# Fitting an antibody to an acidic helical surface

A protein surface that mixes carboxylates with exposed hydrocarbon poses a double problem. Its charged groups need polar partners if they are to give up their water, while its oily patches are best covered by nonpolar side chains. The target here, UPF0122 protein E7166_01410 from the Terrabacteria group, offers such a surface on its helices, with an amide-bearing loop alongside. The binder is an antibody Fv. All structures and effects on binding described here come from computer modelling, and none is measured.

Target sequence: MDSNTKLILLYDYYGELLTDKQKIYFEDYYFNNLTLSEISENNSVSRSAVQKQLKDIEDKLTNYEQKLQIIKRNKQIEKLLNKIDDSKLKNEISKLL

Starting Fv: VH: QVQLVQSGAEVKKPGSSVKVSCKASGGRTSGNAFSWVRQAPGQGLEWMGWIIFYNSKTNYAQKFQGRVIITADESSNTAYMELNSLKSEDTAVYYCAKGKLRRDSSSGYLIMERLTIWGQGTMVTVSS VL: DIVLTQTPLSLPVSLGDQASISCRSSQSLLNSDGNNYLHWYLQKPGQSPKLLIYKASNRASGVPDRFSGSGSGTDFTLKISRVEAEDLGVYFCSQTIPGQPITFGAGTKLELK

Co-folded model of the target and the binder:
């Protein structure tokens, strides 16, 4: 799993903890293929300010998982679910993840 | 700078299947999300479904549920749309389109907010 | 599914005319975030659709300012202040309101008289 995919997964779990501006910066860069220059023009800020914001967002997302470990816990639960034969129970637990 | 190039035209018999490819060039691959949209001759546009590359999550229009399979190969930066049990009314141009993803603040889910870049289209003709 | 009704289906014009295209939705497209999830695409003859207007009133990159979108809720309008030859083709409205499948209007063909 490459670093961009890891960051996108972190955003999937923790993105709601970011400010609205930070969500847009992340989404424009990682989902929507905008360059730093395009994001800076859209937001009327310097290219270096956009780069700093993206770094701060990446650090925040990494720190959330480092402290909360929701992704790690859910992956461990998914491994245990693969050992469950009762498909109804398996499906019900999977909905909670 | 992102470009979408689709596979070539296909002629199919009723009851068979077709698999159309859509290769993206430029941009980052892991954040890609593609919709498939078709257009019958002289008709409007019909959304079939989408896929998000990083988790392979799909969402299908109810009309196509059970007949359409949308997949992605992240290593080749290619999305695929397979349509099974073809009928003459499936004759259409099939487009892939890159979606702009946004997290909807009210639901918290990622949505495909709009379709920004379209492939050239693939004509699929279903005839006996 | 949300039905989008476009009027007119065919709009004959002379170059330099103002053109106005309507899109009416069976349900409100105004989301709780204050945005209207209604978009306009132009499909020129023999080409793929291209995004013109997003979220009712925002022009996509490279779209001339003679194109404008307006409306909210269920009623939306696309206006072209002075039609040029490159504007000819079929205009589709589309909605992407969260929680609903994507749908399109039937299209409006802008053509010369």

Numbering runs sequentially along each chain and follows no antibody scheme. The starting contacts come from the heavy chain: CDR-H1 meets target Thr5, Tyr29 and Asn33, CDR-H2 meets target Ile8 and Asp12, and CDR-H3 spans target Glu16, Glu27, Asp28, Phe31 and Asn32. Each variant is made from, and compared with, the best design so far, called the reference.

## Heavy Y54N

The replacement Y54N is predicted to be harmful. Heavy Tyr54, in CDR-H2, rests against target Ile8 and Asp12 and hydrogen-bonds to the latter. Asparagine is shorter and has no ring, so it probably cannot serve both the nonpolar and the charged neighbour. The variant's position on the target is too uncertain to confirm this, and tyrosine stays.

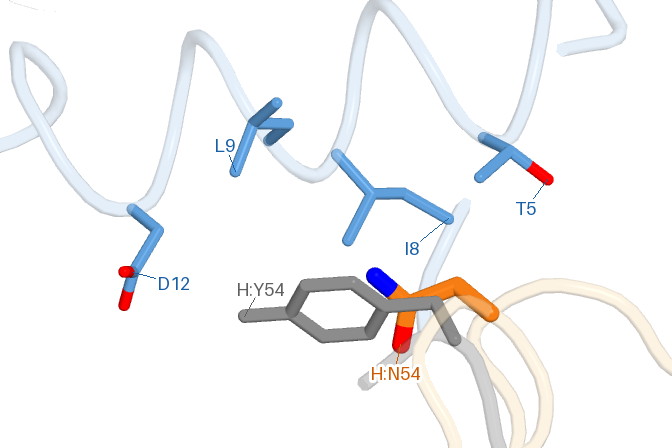
Heavy Y54N with target Thr5, Ile8, Leu9 and Asp12, showing the old side chain in gray, the new one in orange and target residues in blue. The close-ups each come from a single predicted structure, whose polar contacts are dashed; the text follows the consensus of the predictions, so the two can differ.

## Heavy K100H

With K100H, predicted affinity is much higher. Heavy Lys100, in CDR-H3, forms a salt bridge with target Asp28 and lies against target Asn32. Histidine gives up the bridge but keeps the Asn32 contact and adds a hydrogen bond to it, while heavy Arg103 loses its bond to the target Tyr11 backbone. A ring may suit this amide better than a flexible chain, whose exposed salt bridge must compete with water. This variant becomes the reference.

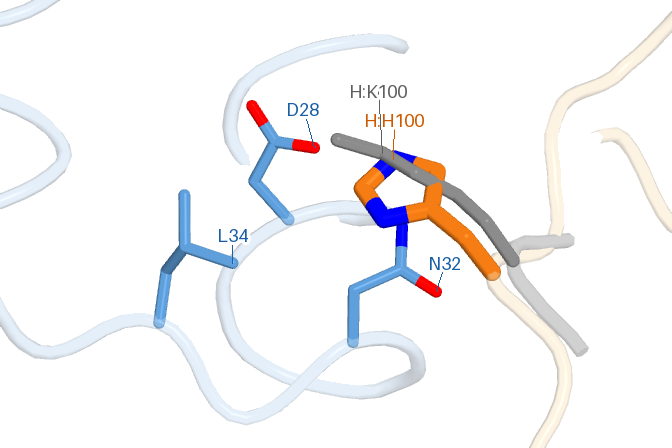
Heavy K100H with target Asp28, Asn32 and Leu34.

## Heavy L110Y

L110Y is predicted to be harmless, though no improvement. Like the leucine at this CDR-H3 position, tyrosine covers target Phe31, and it also hydrogen-bonds to target Asp12. Elsewhere, CDR-H1 trades some contacts for others and heavy Tyr54 reaches target Leu9. An added hydrogen bond evidently need not bring a net gain, and leucine is retained.

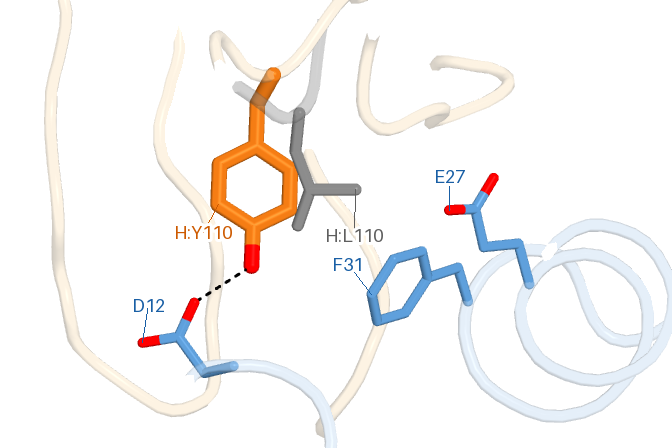
Heavy L110Y with target Asp12, Glu27 and Phe31.

## Heavy R103A and L110T

Together, R103A and L110T make predicted affinity much lower. Heavy Ala103 keeps the backbone hydrogen bond to target Glu27 but cannot reproduce arginine's salt bridge with target Glu16. Heavy Thr110, smaller and more polar than leucine, no longer holds against target Phe31. CDR-H3 thus loses both a charge pair and nonpolar cover, and their shares of the cost cannot be separated. Neither replacement is kept.

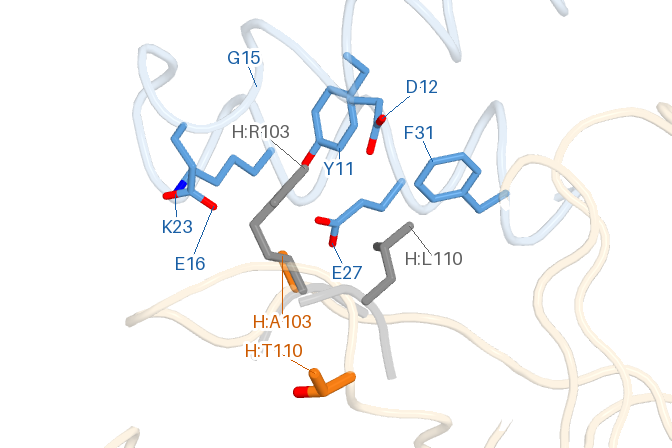
Heavy R103A and L110T with target Tyr11, Asp12, Gly15, Glu16, Lys23, Glu27 and Phe31.

## Heavy R28F and L110F

The combination of R28F and L110F leaves predicted affinity about the same. Heavy Arg28, in CDR-H1, hydrogen-bonds to the backbone of target Tyr29 and Leu34 and also engages target Asn33, whereas phenylalanine only grazes Asn33. Heavy Phe110 still covers target Phe31. New hydrogen bonds from heavy Gly27, Thr29 and Asn32 may make up for the missing arginine. The reference stands.

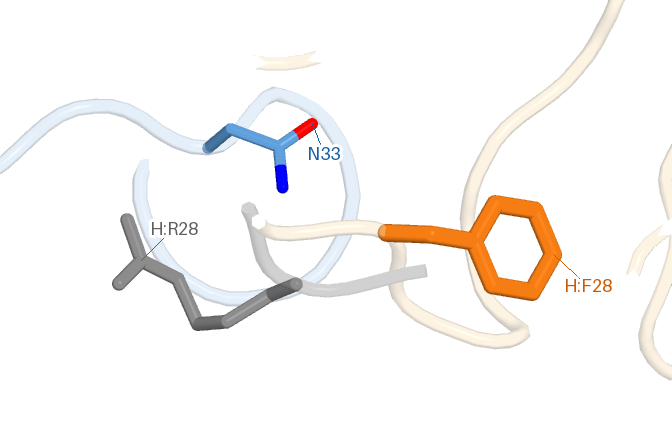
Heavy R28F with target Asn33, the old binder superimposed on the new pose.

## Heavy R28W and H100N

R28W with H100N is predicted to be harmful. Heavy Trp28 makes no lasting contact with the target, so arginine's backbone bonds disappear. Heavy Asn100 still lies against target Asn32 but lacks histidine's ring and its hydrogen bond. Either change could account for the decline, and both are dropped.

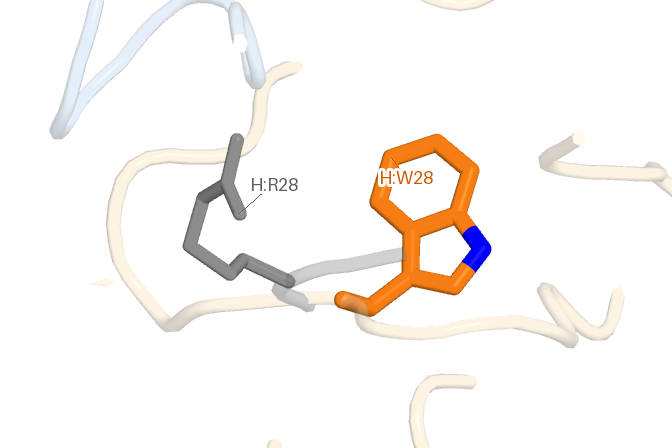
Heavy R28W, with the old binder superimposed on the new pose and no target residue near enough to draw.

## Heavy N32M

Predicted affinity is higher with N32M, which is carried into the reference. Heavy Asn32, in CDR-H1, only brushes target Asn33, and methionine lightly touches both that residue and target Phe31. Heavy Lys98 shifts its hydrogen bond from the Phe31 backbone to Asn33. A flexible nonpolar side chain may be more comfortable beside the aromatic ring, but such faint contacts do not fully explain the gain.

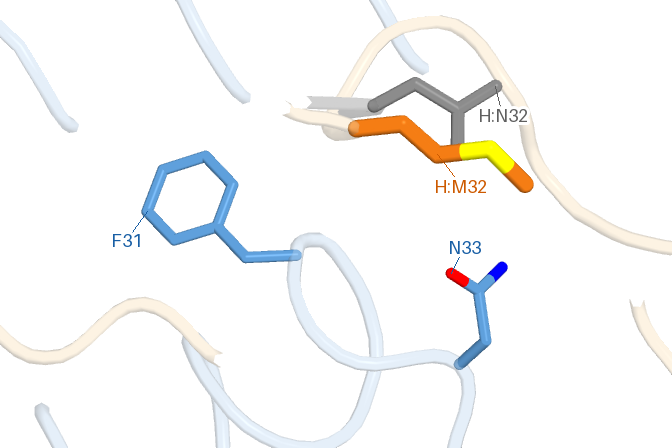
Heavy N32M with target Phe31 and Asn33.

## Heavy G31D

G31D lowers predicted affinity, so glycine remains. Heavy Gly31, in CDR-H1, sits lightly against target Ile8, Tyr30 and Phe31, while aspartate only skims target Asn33. Heavy Thr29 gains bonds to Asn33, but heavy Val2 and Lys98 lose their contacts with it. A carboxylate is probably ill suited to glycine's largely nonpolar surroundings and may force the loop to rearrange.

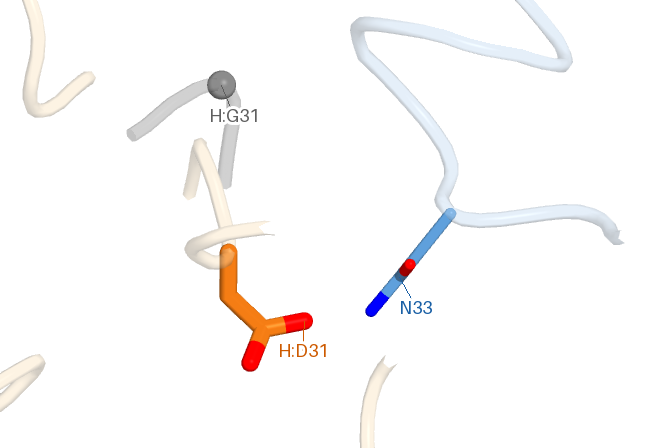
Heavy G31D with target Asn33, the old binder superimposed on the new pose.

## Heavy R103Q

The model predicts R103Q to be harmful, and it is set aside. In this reference, heavy Arg103 only hovers near target Tyr11, Asp12, Glu16 and Glu27. Glutamine makes definite hydrogen bonds, to Glu16 and through its backbone to Glu27, so the contacts do not explain the outcome. Losing a large, positive side chain among acidic residues may matter more than those bonds.

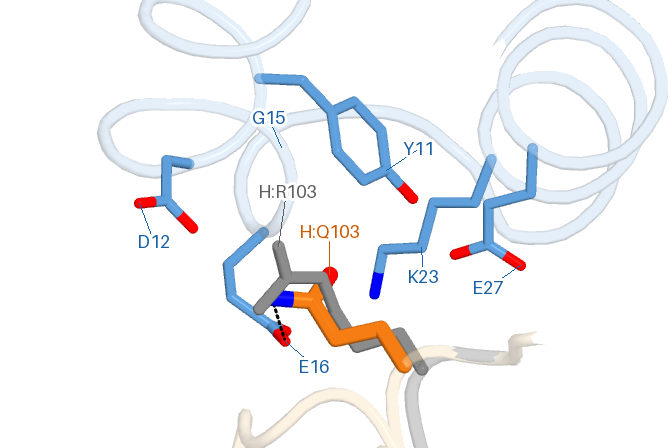
Heavy R103Q with target Tyr11, Asp12, Gly15, Glu16, Lys23 and Glu27.

## Heavy G108S

Predicted affinity is essentially unchanged by G108S. Heavy Gly108, in CDR-H3, has no persistent contact, whereas serine touches and hydrogen-bonds to target Glu16, which heavy Arg103 now also lies against. A bond to an exposed carboxylate may simply replace one with water. Serine is not adopted.

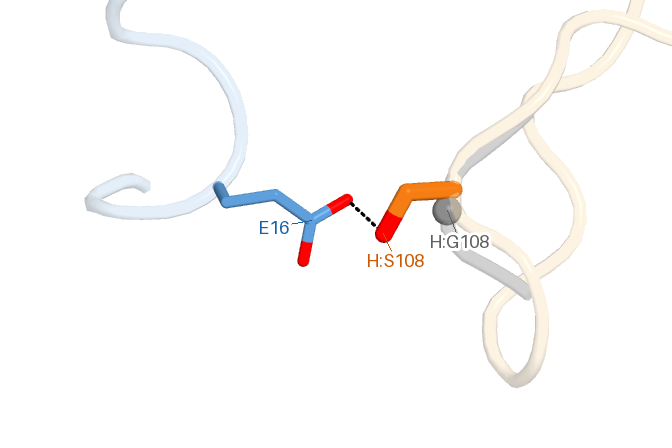
Heavy G108S with target Glu16.

## Heavy R28N and R102G

The pair R28N and R102G gives lower predicted affinity. Heavy Asn28 keeps the backbone bond to target Asn33 and touches target Asn4, but loses arginine's hold on target Tyr29 and Leu34. In CDR-H3, heavy Arg102 lies along target Ile24 and forms salt bridges with target Glu27 and Asp28, none of which glycine can do. Heavy Arg103 also approaches the like charge of target Lys23. Any of these changes may contribute, and both arginines are retained.

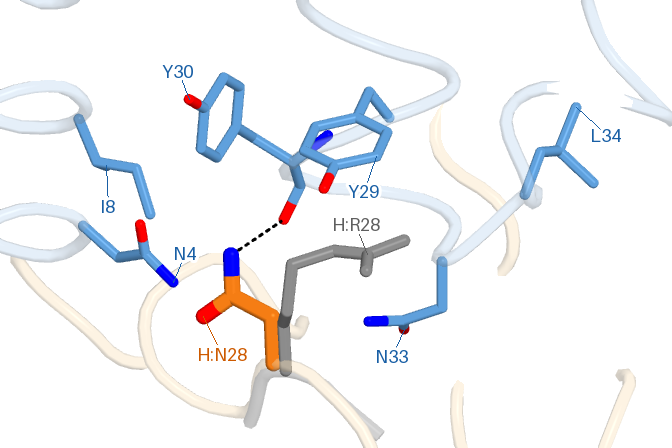
Heavy R28N with target Asn4, Ile8, Tyr29, Tyr30, Asn33 and Leu34.

## Heavy G27D and I52R

G27D with I52R is predicted to be helpful, and both enter the reference. In CDR-H1, heavy Asp27 makes a backbone hydrogen bond to target Asn33, which glycine only brushes. In CDR-H2, heavy Ile52 has no stable contact, but arginine reaches target Asp12 and forms a salt bridge. Heavy Ser30 also bonds to target Thr5, and heavy Tyr54 extends onto target Thr5 and Leu9. The charge pairing is chemically attractive, although neither replacement can be credited alone.

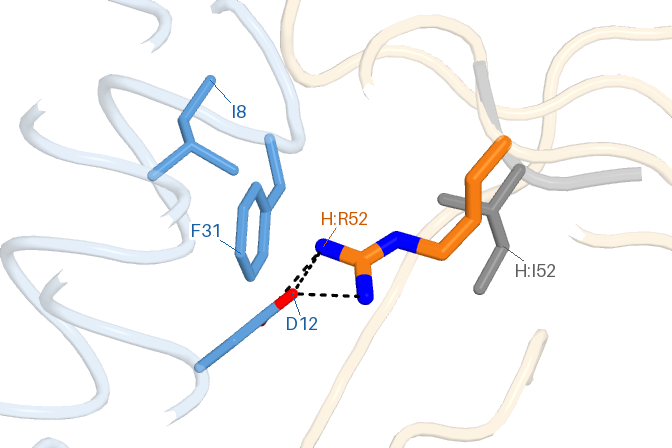
Heavy I52R with target Ile8, Asp12 and Phe31.

## Heavy H100W

H100W is predicted to be harmless but brings no gain, so histidine stays. Heavy Trp100 lacks the hydrogen bond to target Asn32, yet still lies against it and reaches target Leu34 as well. Since both rings fare better than or as well as their references, flat packing may be what this position chiefly needs, with extra surface offsetting the lost bond.

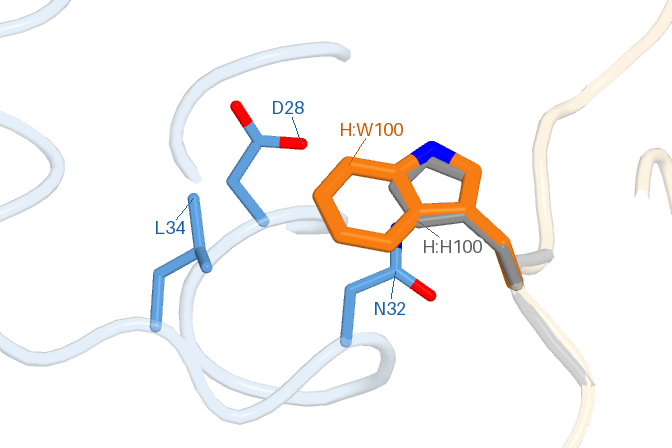
Heavy H100W with target Asp28, Asn32 and Leu34.

## Heavy K98F and R102L

Predicted affinity falls sharply with K98F and R102L. Heavy Lys98, in CDR-H3, hydrogen-bonds to target Asn33 and the target Phe31 backbone, while phenylalanine merely rests on target Asn32. Heavy Leu102 scarcely reaches target Glu27, forfeiting arginine's salt bridges and its contact with target Ile24. Heavy Arg103 also loses its bridge to target Glu16. Hydrocarbon appears a poor exchange for this polar network, though the two replacements cannot be judged separately. Both are discarded.

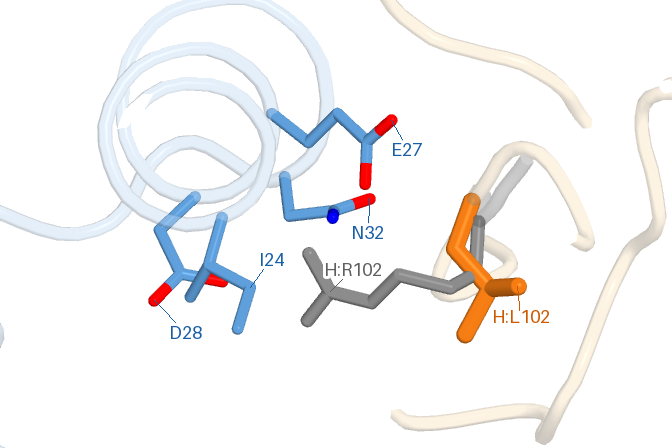
Heavy R102L with target Ile24, Glu27, Asp28 and Asn32.

## Heavy R103Y and L110Y

R103Y and L110Y together are predicted to be neutral. Heavy Arg103 now forms salt bridges with target Asp12 and Glu16; tyrosine gives these up but lies against Glu16 and hydrogen-bonds to it. Heavy Tyr110 covers target Tyr11, Asp12 and Phe31 and bonds to Asp12. Large polar rings can apparently stand in for the charge, at least as a pair. The reference is unchanged.

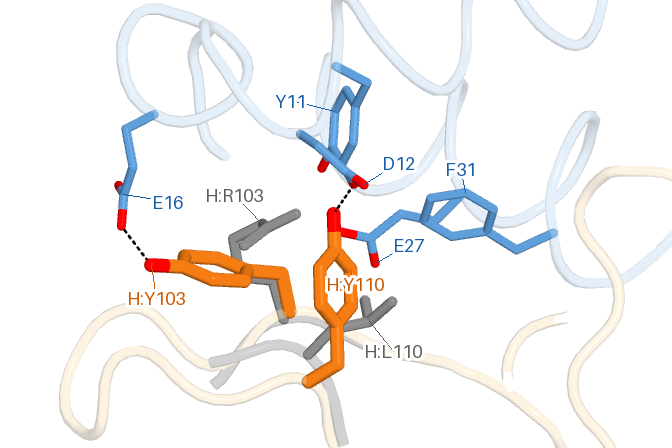
Heavy R103Y and L110Y with target Tyr11, Asp12, Glu16, Glu27 and Phe31.

## Heavy L110V

With L110V, predicted affinity holds level, and leucine is kept. Heavy Val110 still rests on target Phe31, while heavy Arg103 gains target backbone bonds and other residues shed contacts. Valine resembles threonine in shape but keeps the contact that threonine loses, which suggests that a nonpolar surface matters more here than size.

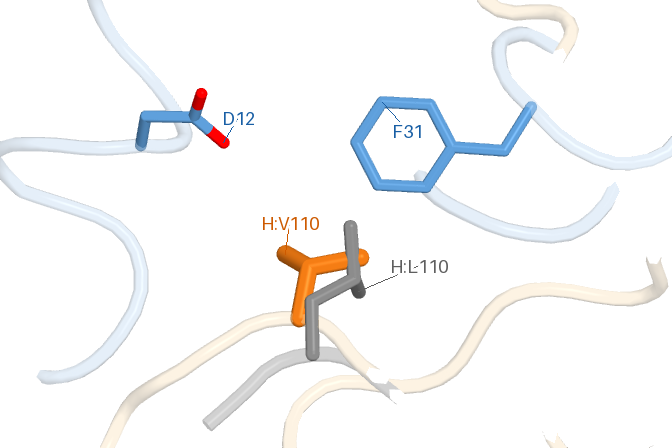
Heavy L110V with target Asp12 and Phe31.

## Heavy R28T

R28T is predicted to be very harmful and is not kept. Heavy Arg28 lies along target Tyr29 and hydrogen-bonds to it, to Asn33 and to the Leu34 backbone. Threonine holds none of these, and the antibody shifts on the target. This single replacement suggests that arginine's reach anchors CDR-H1 in this reference. The neutral variant carrying heavy Phe28 and Phe110 shows that its loss can be absorbed in another setting.

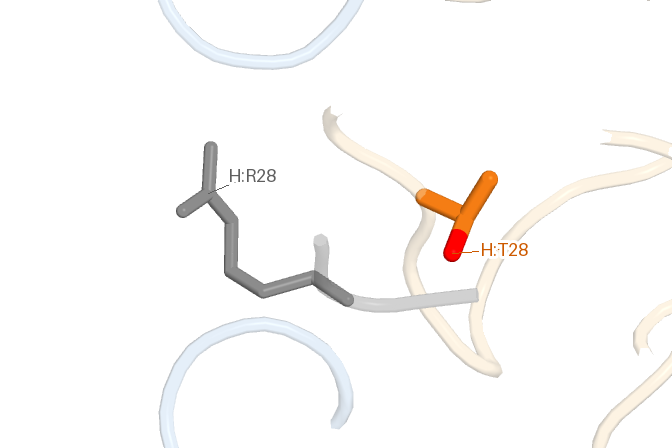
Heavy R28T, with the old binder superimposed on the new pose and no target residue near enough to draw.

## Heavy G99T and R102K

G99T with R102K makes predicted affinity much lower, and the reference stands. Heavy Gly99, in CDR-H3, grazes target Asn32, while threonine has no lasting contact. Heavy Lys102 preserves the positive charge but only skims target Glu27, losing the salt bridges and the Ile24 contact as the antibody shifts. Lysine may be unable to span neighbouring carboxylates as arginine's broad guanidinium group does, or threonine may distort the loop.

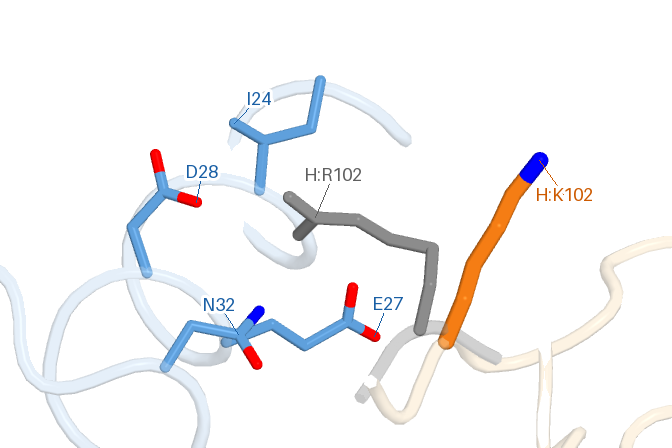
Heavy R102K with target Ile24, Glu27, Asp28 and Asn32.

## The resulting design

The best design carries heavy G27D, N32M, I52R and K100H, with the light chain unchanged. Its predicted affinity is much higher than that of the starting Fv, and its interface is modelled with confidence.

Final Fv: VH: QVQLVQSGAEVKKPGSSVKVSCKASGDRTSGMAFSWVRQAPGQGLEWMGWIRFYNSKTNYAQKFQGRVIITADESSNTAYMELNSLKSEDTAVYYCAKGHLRRDSSSGYLIMERLTIWGQGTMVTVSS VL: DIVLTQTPLSLPVSLGDQASISCRSSQSLLNSDGNNYLHWYLQKPGQSPKLLIYKASNRASGVPDRFSGSGSGTDFTLKISRVEAEDLGVYFCSQTIPGQPITFGAGTKLELK

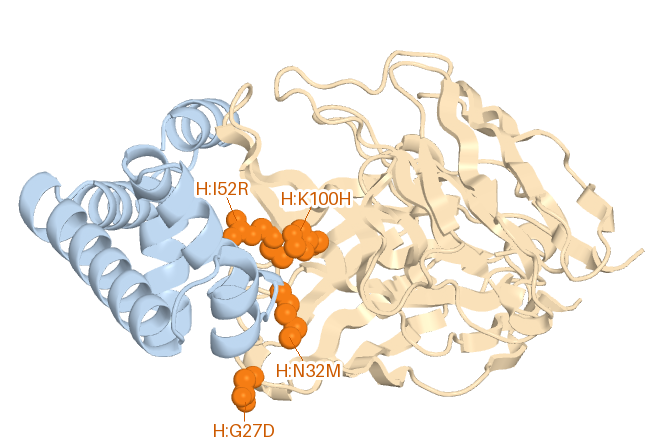
The final complex, with the target in pale blue, the binder in pale orange and side chains that differ from the start as orange spheres.

## What this target asks of a binder

The predictions favor long, positive side chains facing the acidic helices. Heavy Arg102 spans target Glu27 and Asp28, and every variant lacking it fares worse, although each carries a second replacement. Heavy Arg103 serves target Asp12 and Glu16, with tyrosine an alternative when heavy Tyr110 accompanies it. Heavy Arg52, introduced with Asp27, also pairs with target Asp12.

Around target Tyr29 to Leu34, they favor far-reaching hydrogen-bond donors such as heavy Arg28 and Lys98, and a ring at heavy position 100 against target Asn32. Target Phe31 is best met by nonpolar surface, from heavy Leu101 and an aliphatic or aromatic residue at heavy position 110, with heavy Met32 nearby. Heavy Tyr54 suits the boundary between target Ile8 and Asp12.

The predictions argue against shortening the arginines, putting asparagine at heavy position 54 or placing a carboxylate at heavy position 31. They also give little reward for simply adding a hydrogen bond to an exposed acidic residue.